Reading side-chain swaps in a nanobody against KhpA

The target is the bacterial RNA-binding protein KhpA: MHEDQQFLETLVKALVDHPEVVKTNRTVDEMGVLLTLDVHAEDMGKIIGRSGNTAKAIRTLLRVVGMKHDARVNLKINEPEGGRVSRDMEASMEPNGNDVPNEPKSLDQAIDDLKI

The starting binder is a nanobody (VHH): QVQLVETGGGLVQPGGSLRLSCTASGFTVSDYWMNWVRQAPGKGLEWLSSIYGESGSRLYADSVKGRFTISRDNAKNTLYLQMNSLQPDDTAVYFCAKENYQDYGPPKLYWGQGTQVTVSS

A model of the two together, with the target as the first chain:
């Protein structure tokens, strides 16, 4: 198991009440390393934290681990069973006020499409 | 309002150099992960480099390490990409991107219109 994935599992299992259902997956592509994380629904609040601060901290630590290996490590936290589909959330929310490329497969959509 | 404006693209011969700029408004560049990403014709996005924090910690993709240098000027709120030893397969639209976090999914990105770089004889 890669160091970044092992670190994420170890960290998350220490934070949650249901460590036995913690699952991670690792993929690599042109945008870097993507770790995906699944946790028990009752633990989601612990992983996200107040105003998302715990998730932000976890993402920051993963970036530091990735820097040891010259890799950009990204984290996708999956919604619990029955959660929303979020395939185009980045493309629609933060235009900078000028025309962005009309292709929804530009920056944000390509990241989502890579299932990183 | 967040805005990112990339400039400095153009036509260059193989082996040449270009310096791209990204002028930001509506936020302070040193407070966020800032990225250069490119999209070659008919291809997906490729992350190239990142810079973060007060220290200016930098990351580079293997494809550009040693040839490209990310930097910033905090007084001008501007991000740069110095590109050396350019080759035809560096031809792409280059984007400057700001990262924000969200609770779910990968970090949300804000990007500019991009600047075209063409490497051709």
């Amino acid at each position: 198991m890669h160091e970044d994935q092992q670190f994420l599992e170890t960290l998350v299992k220490a934070l949650v009440d249901h460590p036995e259902v913690v699952k991670t997956n690792r993929t690599v592509d042109e945008m870097g390393v993507l770790l995906t994380l699944d946790v028990h629904a009752e633990d989601m609040g612990k992983i996200i934290g107040r105003s998302g601060n715990t998730a932000k901290a976890i993402r920051t630590l993963l970036r530091v681990v990735g820097m040891k290996h010259d890799a950009r490590v990204n984290l996708k936290i999956n919604e619990p069973e029955g959660g929303r589909v979020s395939r185009d959330m980045e493309a629609s929310m933060e235009p900078n006020g000028n025309d962005v490329p009309n292709e929804p497969k530009s920056l944000d959509q390509a990241i989502d499409d890579l299932k990183i | 309002q967040v805005q990112l404006v990339e400039t400095g693209g153009g036509l260059v011969q193989p082996g040449g150099s270009l310096r791209l700029s990204c002028t930001a408004s509506g936020f302070t560049v040193s407070d966020y992960w800032m990225n250069w990403v490119r999209q070659a014709p008919g291809k997906g996005l490729e992350w190239l480099s990142s810079i973060y924090g007060e220290s200016g910690s930098r990351l580079y993709a293997d494809s550009v390490k040693g040839r490209f240098t990310i930097s910033r000027d905090n007084a001008k709120n501007t991000l740069y990409l110095q590109m050396n030893s350019l080759q035809p397969d560096d031809t792409a639209v280059y984007f400057c991107a700001k990262e924000n976090y969200q609770d779910y999914g990968p970090p949300k990105l804000y990007w500019g219109q991009g600047t075209q770089v063409t490497v051709s004889s």

The site spans target helices bearing M44, I48, K56, R59, R63 and M67, a strand from N74 to I77, and loops bearing E30, M31, D70 and R72. The nanobody meets it with its three binding loops, CDR1 to CDR3, and part of its framework. Numbering runs sequentially along each chain and follows no antibody scheme.

All structures and binding effects here are computed, not measured, and may be mistaken. Each mutant is built on and compared with the best design so far, the incumbent, which stays unless a mutant beats it.

1. If CDR3 takes Q to G at position 102 and D to L at position 103, does the binder lose grip? Result: Yes, its grip is predicted to loosen. In the incumbent, the backbone of Q102 hydrogen-bonds to target R59, and D103 rests against target I48. The mutant has no reliable pose. Glycine may make the loop too flexible, but this pairing cannot separate the two swaps.

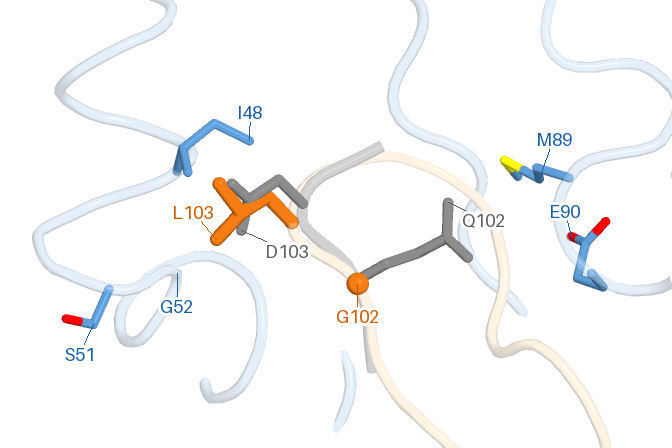
Q to G at position 102 and D to L at position 103, overlaid on the earlier pose, with old side chains gray, new ones orange and target residues, including I48 and G52, blue. In every panel, a dashed line is a polar contact in that particular model; the text follows the consensus of the predictions, so the two can differ.

2. Does Y to R at position 104, in CDR3, compromise binding? Result: Yes, predicted binding is compromised. The tyrosine lies against target M44 and E79. Arginine could in principle pair with that glutamate, but the mutant cannot be placed with confidence. The ring's broad surface may matter more than an opposite charge.

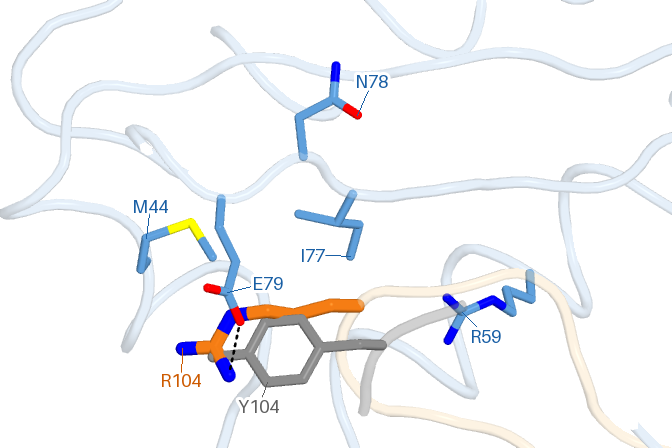
Y to R at position 104, beside target M44, I77 and E79.

3. What would you expect S to K at position 50, in CDR2, to do to binding strength? Result: Probably weaken it, the prediction says. The serine only grazes target R72, and no dependable pose emerges with lysine. A long, positive side chain plausibly crowds and repels that arginine.

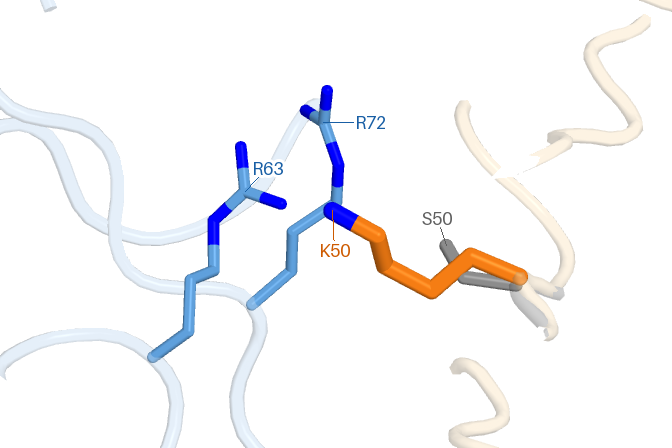
S to K at position 50, overlaid on the earlier pose near target R63 and R72.

4. How would you characterise the effect of L to V at position 109, in CDR3? Result: Unfavourable, as modelled binding suffers. The leucine makes only glancing contact with target E94, D108 and I111, and the mutant's placement is uncertain. Such light contacts do not explain the loss.

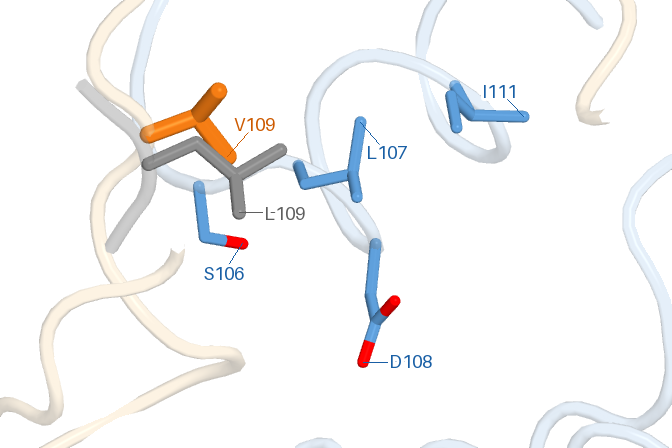
L to V at position 109, with target D108 and I111.

5. What is predicted for binding after the CDR3 swaps G to S at position 105 and P to I at position 107? Result: Decline. The glycine backbone hydrogen-bonds to target R59, while the proline brushes target R59, R63, N74 and L75. The mutant finds no convincing pose. Glycine permits unusual backbone angles and proline restricts them, so either swap could reshape the loop.

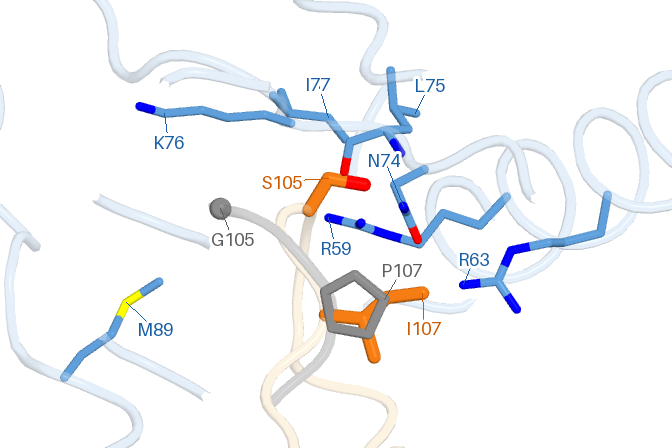
G to S at position 105 and P to I at position 107, overlaid on the earlier pose near target R59 and N74.

6. Is it worth making W to D at position 33, in CDR1, with G to E at position 105, in CDR3? Result: Probably, yes. A gain in binding is predicted, and this mutant becomes the incumbent. Position 33 trades packing against target R63 and M67 for a salt bridge to R63. Position 105 keeps its backbone bond to target R59 and adds a salt bridge to target K76. As the pose shifts, binder Y52 settles against target R63 and M67, and the backbone of binder D103 bonds to target R59. Both acids find positive partners, though neither can take sole credit.

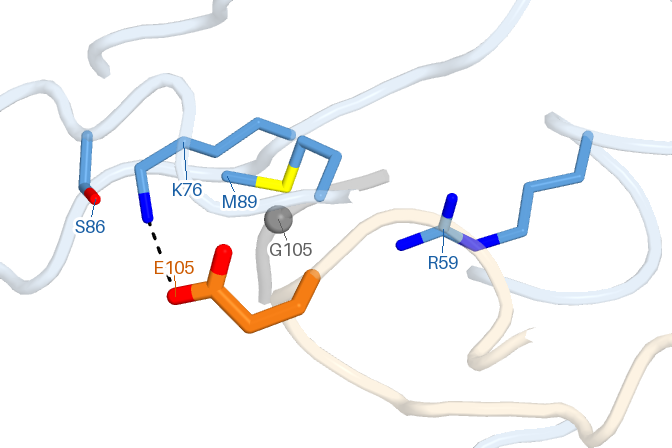
G to E at position 105, with target R59 and K76.

7. With P to Y at position 107 and K to N at position 108, both in CDR3, would the binder lose grip? Result: Yes, a looser grip is expected. Tyrosine packs against target N74, which proline only skims, and position 108 goes from no steady contact to brushing target I111. The pose moves, however. Binder N35 gains a hydrogen bond to target R72, but binder Y101, Y104 and E105 lose, respectively, a hydrogen bond to target G52, packing with I77 and the salt bridge to K76. The losses appear to outweigh the gains.

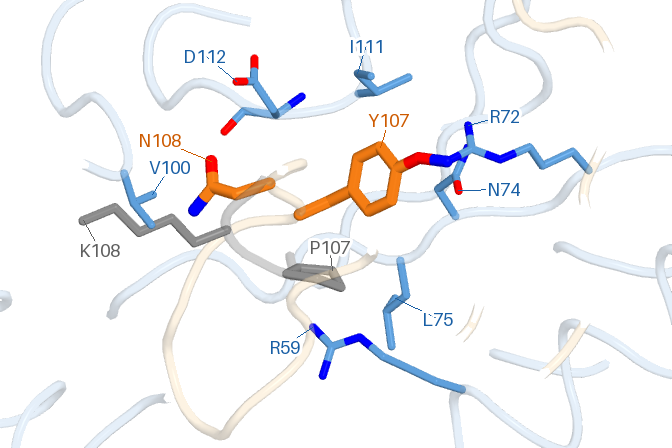
P to Y at position 107 and K to N at position 108, with target N74 and I111.

8. Does R to T at position 58, in CDR2, compromise binding? Result: No, predicted binding is about the same. The pose shifts, but neither residue holds a lasting contact with the target, which may explain the tolerance. The incumbent keeps its arginine.

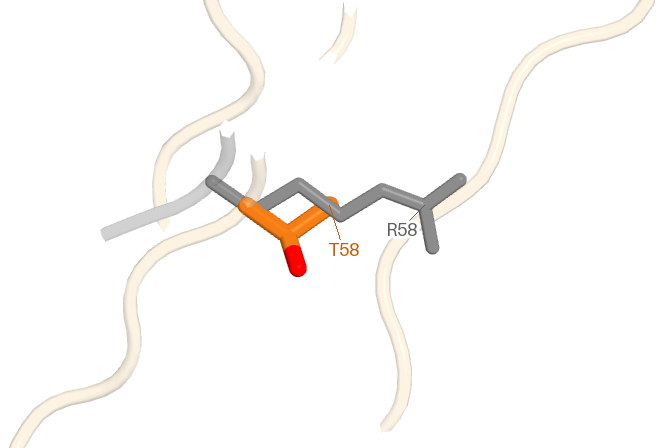
R to T at position 58, with no target residue near enough to draw.

9. What, if anything, should P to Y at position 106, in CDR3, do to binding? Result: It is predicted to weaken it greatly. The proline sits against N74 and K76 on the target strand, and the mutant has no trustworthy pose. A compact, rigid ring may hold the loop in a shape that bulky tyrosine cannot.

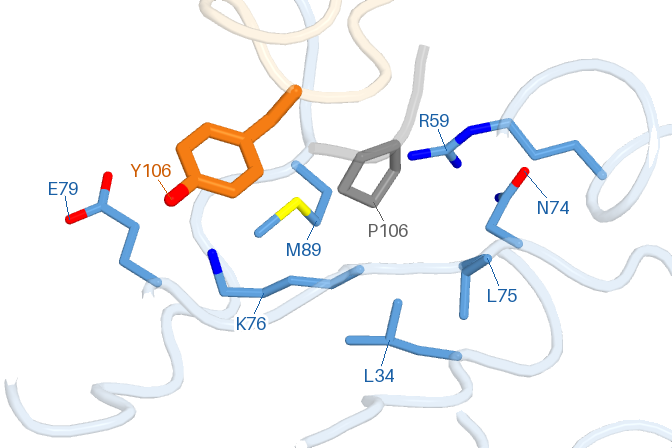
P to Y at position 106, overlaid on the earlier pose near target N74 and K76.

10. What is the effect of the CDR3 swaps E to G at position 105 and P to A at position 106? Result: Strongly unfavourable, with much poorer computed binding. Glycine keeps the backbone bond to target R59 and adds one to target I77, but the salt bridge to target K76 goes. Alanine only grazes the strand that proline packs against. In the shifted pose, binder D103 and Y104 lose backbone bonds to target R59 and I77 respectively, and new framework contacts apparently fail to compensate. Either swap could be responsible.

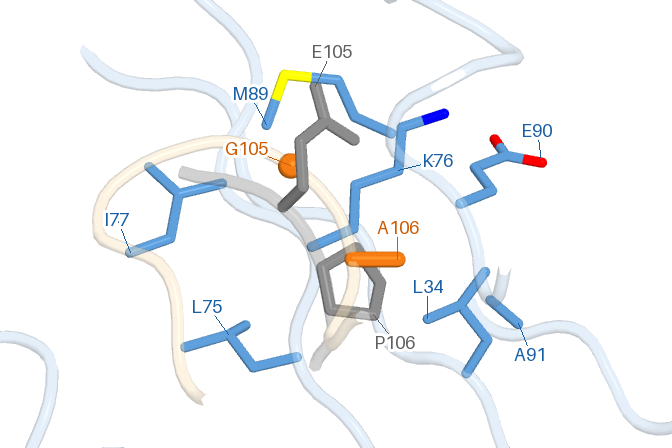
E to G at position 105 and P to A at position 106, with target L34, K76 and I77.

11. Which word describes the predicted binding consequence of L to R at position 59, in CDR2? Result: Decline, and a steep one. The leucine nestles among target M67, D70, A71 and R72, whereas arginine yields no reliable pose. Its length and charge may fit poorly beside target R72, despite the nearby aspartate.

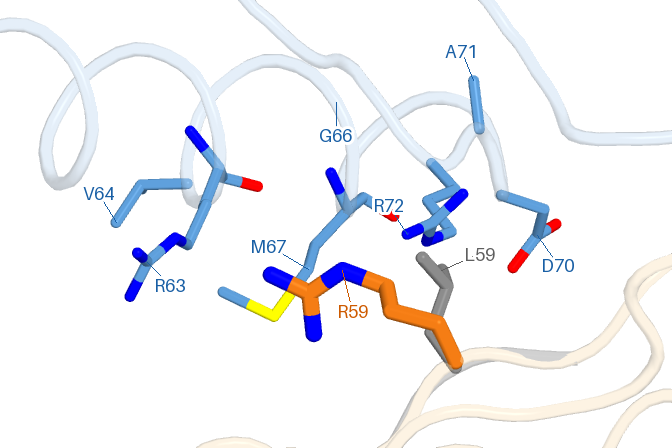
L to R at position 59, overlaid on the earlier pose near target M67, D70 and R72.

12. Is D to L at position 103, in CDR3, worth making alone? Result: Probably, yes. A large gain is predicted, and the mutant becomes the incumbent. Both residues pack against target I48 and bond through their backbone to target R59, but leucine is likely the better partner for a nonpolar isoleucine. The pose adjusts, giving binder Y104 a backbone bond to target R59 while binder S57, Y101 and Q102 each lose a contact. Mutant 1 carries this same leucine, so its decline may reflect the glycine at 102 or the different background.

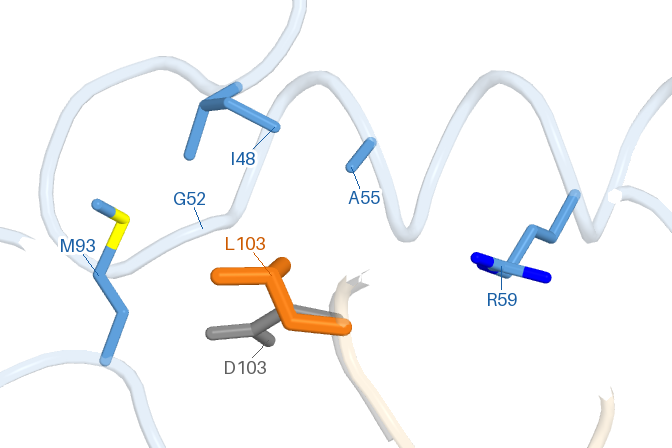
D to L at position 103, with the old binder overlaid on the new pose near target I48, A55 and R59.

13. Would Y to H at position 101, in CDR3, cost the binder its grip? Result: Yes, the modelled grip loosens sharply. The tyrosine lies against target K56 and R59, and the mutant cannot be positioned confidently. An electron-rich aromatic ring suits such long, positive side chains, and the smaller histidine may be a poor substitute.

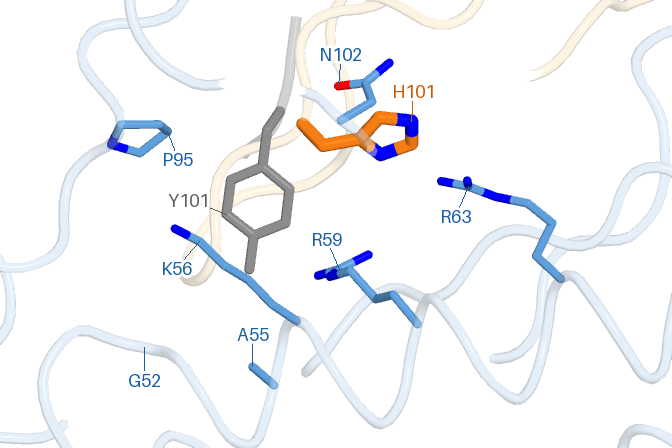
Y to H at position 101, overlaid on the earlier pose near target K56 and R59.

14. Is binding compromised by K to T at position 98, at the base of CDR3? Result: Yes, severely so in the prediction. The lysine has no steady target contact in this incumbent, and the mutant lacks a dependable pose, so contacts leave the loss unexplained. A role in supporting the loop is one possibility.

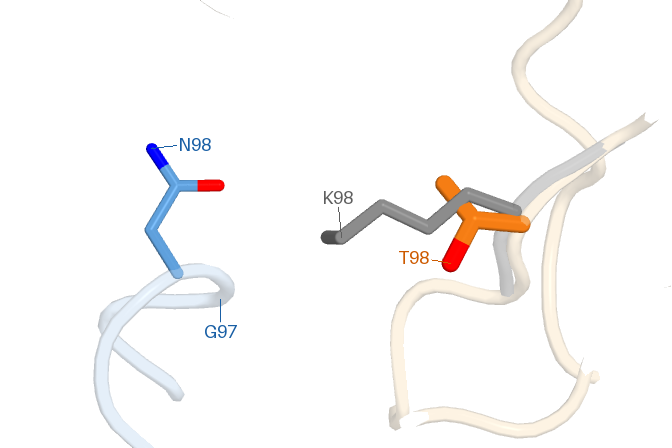
K to T at position 98, overlaid on the earlier pose near target G97 and N98.

15. What would you expect from Y to E at position 101 together with Q to R at position 102, both in CDR3? Result: Much weaker predicted binding. The pose changes, and position 101 exchanges packing against target K56 and R59 for a salt bridge to target R63. Position 102 goes from skimming target R59 to bonding with it through the backbone. These polar links seem not to repay the combined cost of the swaps.

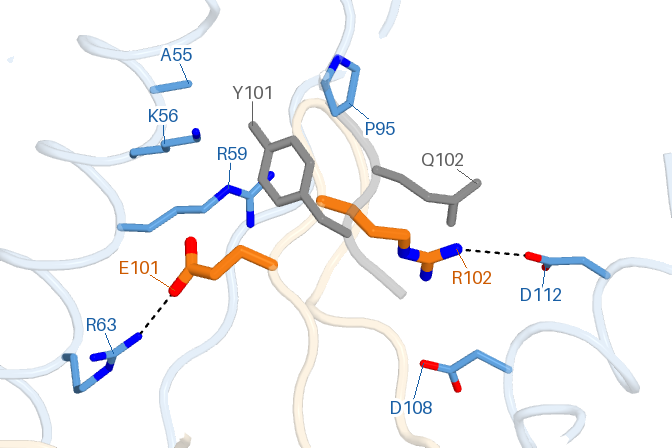
Y to E at position 101 and Q to R at position 102, with target K56, R59 and R63.

16. How would you characterise Y to E at position 101 by itself? Result: Unfavourable, since predicted binding suffers. The pose shifts, and glutamate scarcely reaches target K56, where tyrosine packs against both K56 and R59. As with histidine, losing the large ring is the likely cost. The drop is milder than in mutant 15, suggesting that the arginine at 102 adds harm in that pairing.

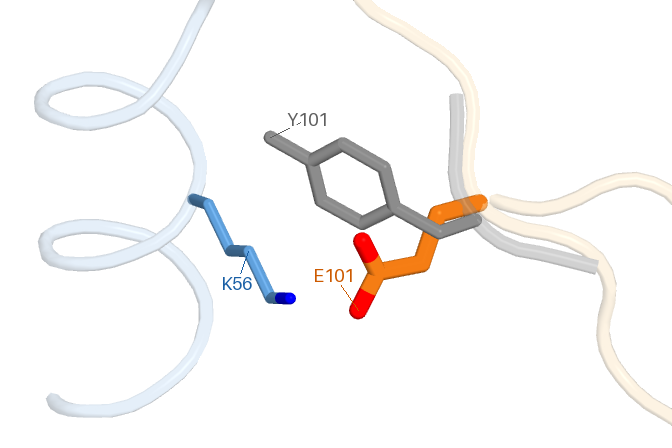
Y to E at position 101, with the old binder overlaid on the new pose beside target K56.

17. What is the predicted consequence of D to H at position 33, in CDR1? Result: Improvement. This mutant becomes the incumbent. The aspartate forms a salt bridge to target R63 and a hydrogen bond to target N102, but sits near the like charge of target E103. Histidine gives up those bonds, packs against target N102 and E103, and hydrogen-bonds to the latter. Binder Y32 also gains packing with target D99. Replacing repulsion with a hydrogen bond plausibly outweighs the lost bridge.

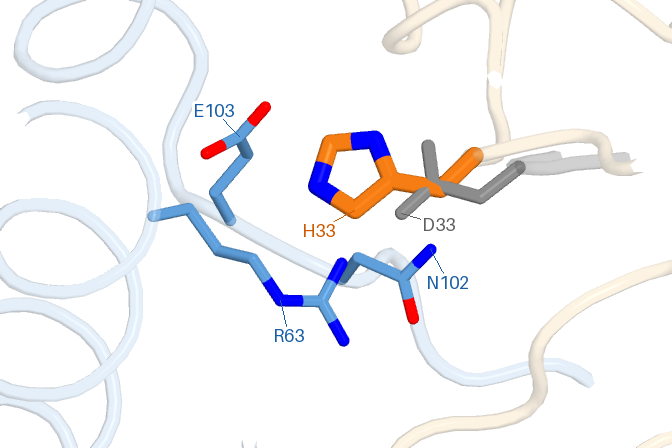
D to H at position 33, with target R63, N102 and E103.

18. Is it worth combining L to Y at position 59, in CDR2, with L to Q at position 103, in CDR3? Result: Probably not, as binding is predicted to fall. Tyrosine retains packing against target M67 but loses it with D70 and R72, and binder D62 ends up near the like-charged target D70. Glutamine keeps leucine's contacts with target I48 and R59, though it is more polar. Either swap may contribute.

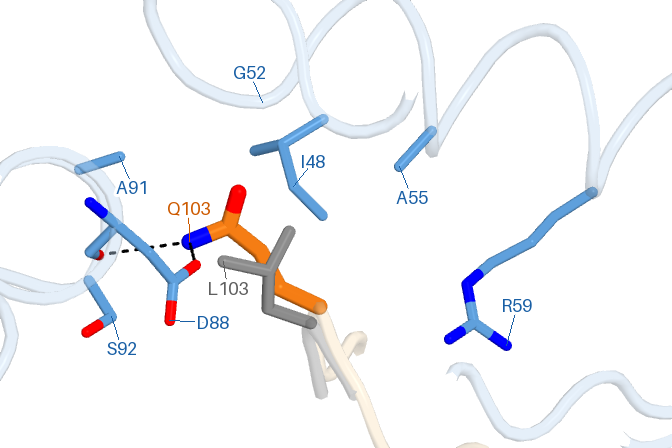
L to Q at position 103, with target I48, A55 and R59.

19. If CDR2 takes L to N at position 59, does the binder lose grip? Result: No, its predicted grip stays about the same. Asparagine keeps the contact with target M67 and replaces packing against target D70 and R72 with a hydrogen bond to the backbone of target A71. Binder W47 gains contact with that alanine, while binder D62 nears the like charge of target D70. The changes seem to balance, and the incumbent keeps its leucine.

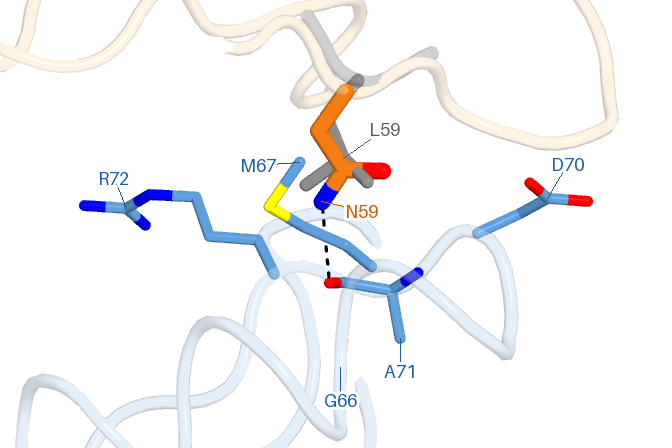
L to N at position 59, with target M67, D70, A71 and R72.

The best design overall is mutant 17: QVQLVETGGGLVQPGGSLRLSCTASGFTVSDYHMNWVRQAPGKGLEWLSSIYGESGSRLYADSVKGRFTISRDNAKNTLYLQMNSLQPDDTAVYFCAKENYQLYEPPKLYWGQGTQVTVSS

Relative to the start, it carries W to H at position 33, D to L at position 103 and G to E at position 105. It is predicted to bind far better, and its interface is modelled with confidence.

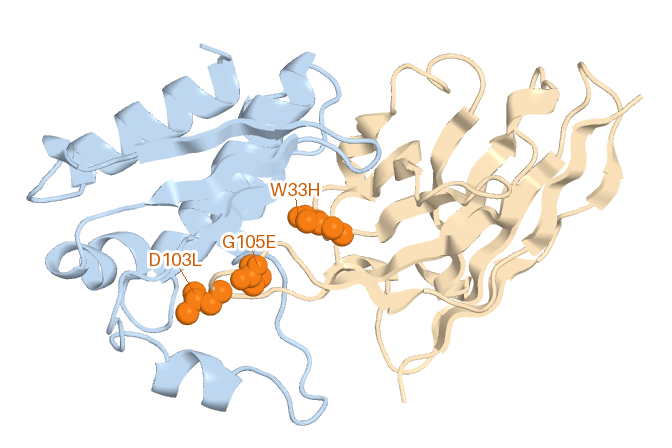
The whole final complex, with the target pale blue, the binder pale orange and the side chains that differ from the start as orange spheres.

Against KhpA, the predictions favour a CDR3 that combines packing with backbone hydrogen bonds. They favour tyrosine at 101 against target K56 and R59, nonpolar leucine at 103 against target I48, and tyrosine at 104 against target M44, I48 and I77. An acid at 105 pairs with target K76, and proline at 106 fits the target strand. The backbones of binder residues 103 to 105 all bond to target R59.

Around that core, the predictions favour histidine over aspartate at 33, beside target E103, and a modestly sized, uncharged residue at 59, either leucine or asparagine. The final model also has salt bridges from binder K65 to target D70, binder K98 to target D99, and binder E99 to target R63 and R72, while framework V37 and W47 cover target M31.

The predictions argue against new positive side chains at binder positions 50, 59 and 104, a bulky ring at 106, and trading the tyrosine at 101 for a charge match. They also counsel care with binder K98 and L109, where swaps are costly even when little direct contact is visible.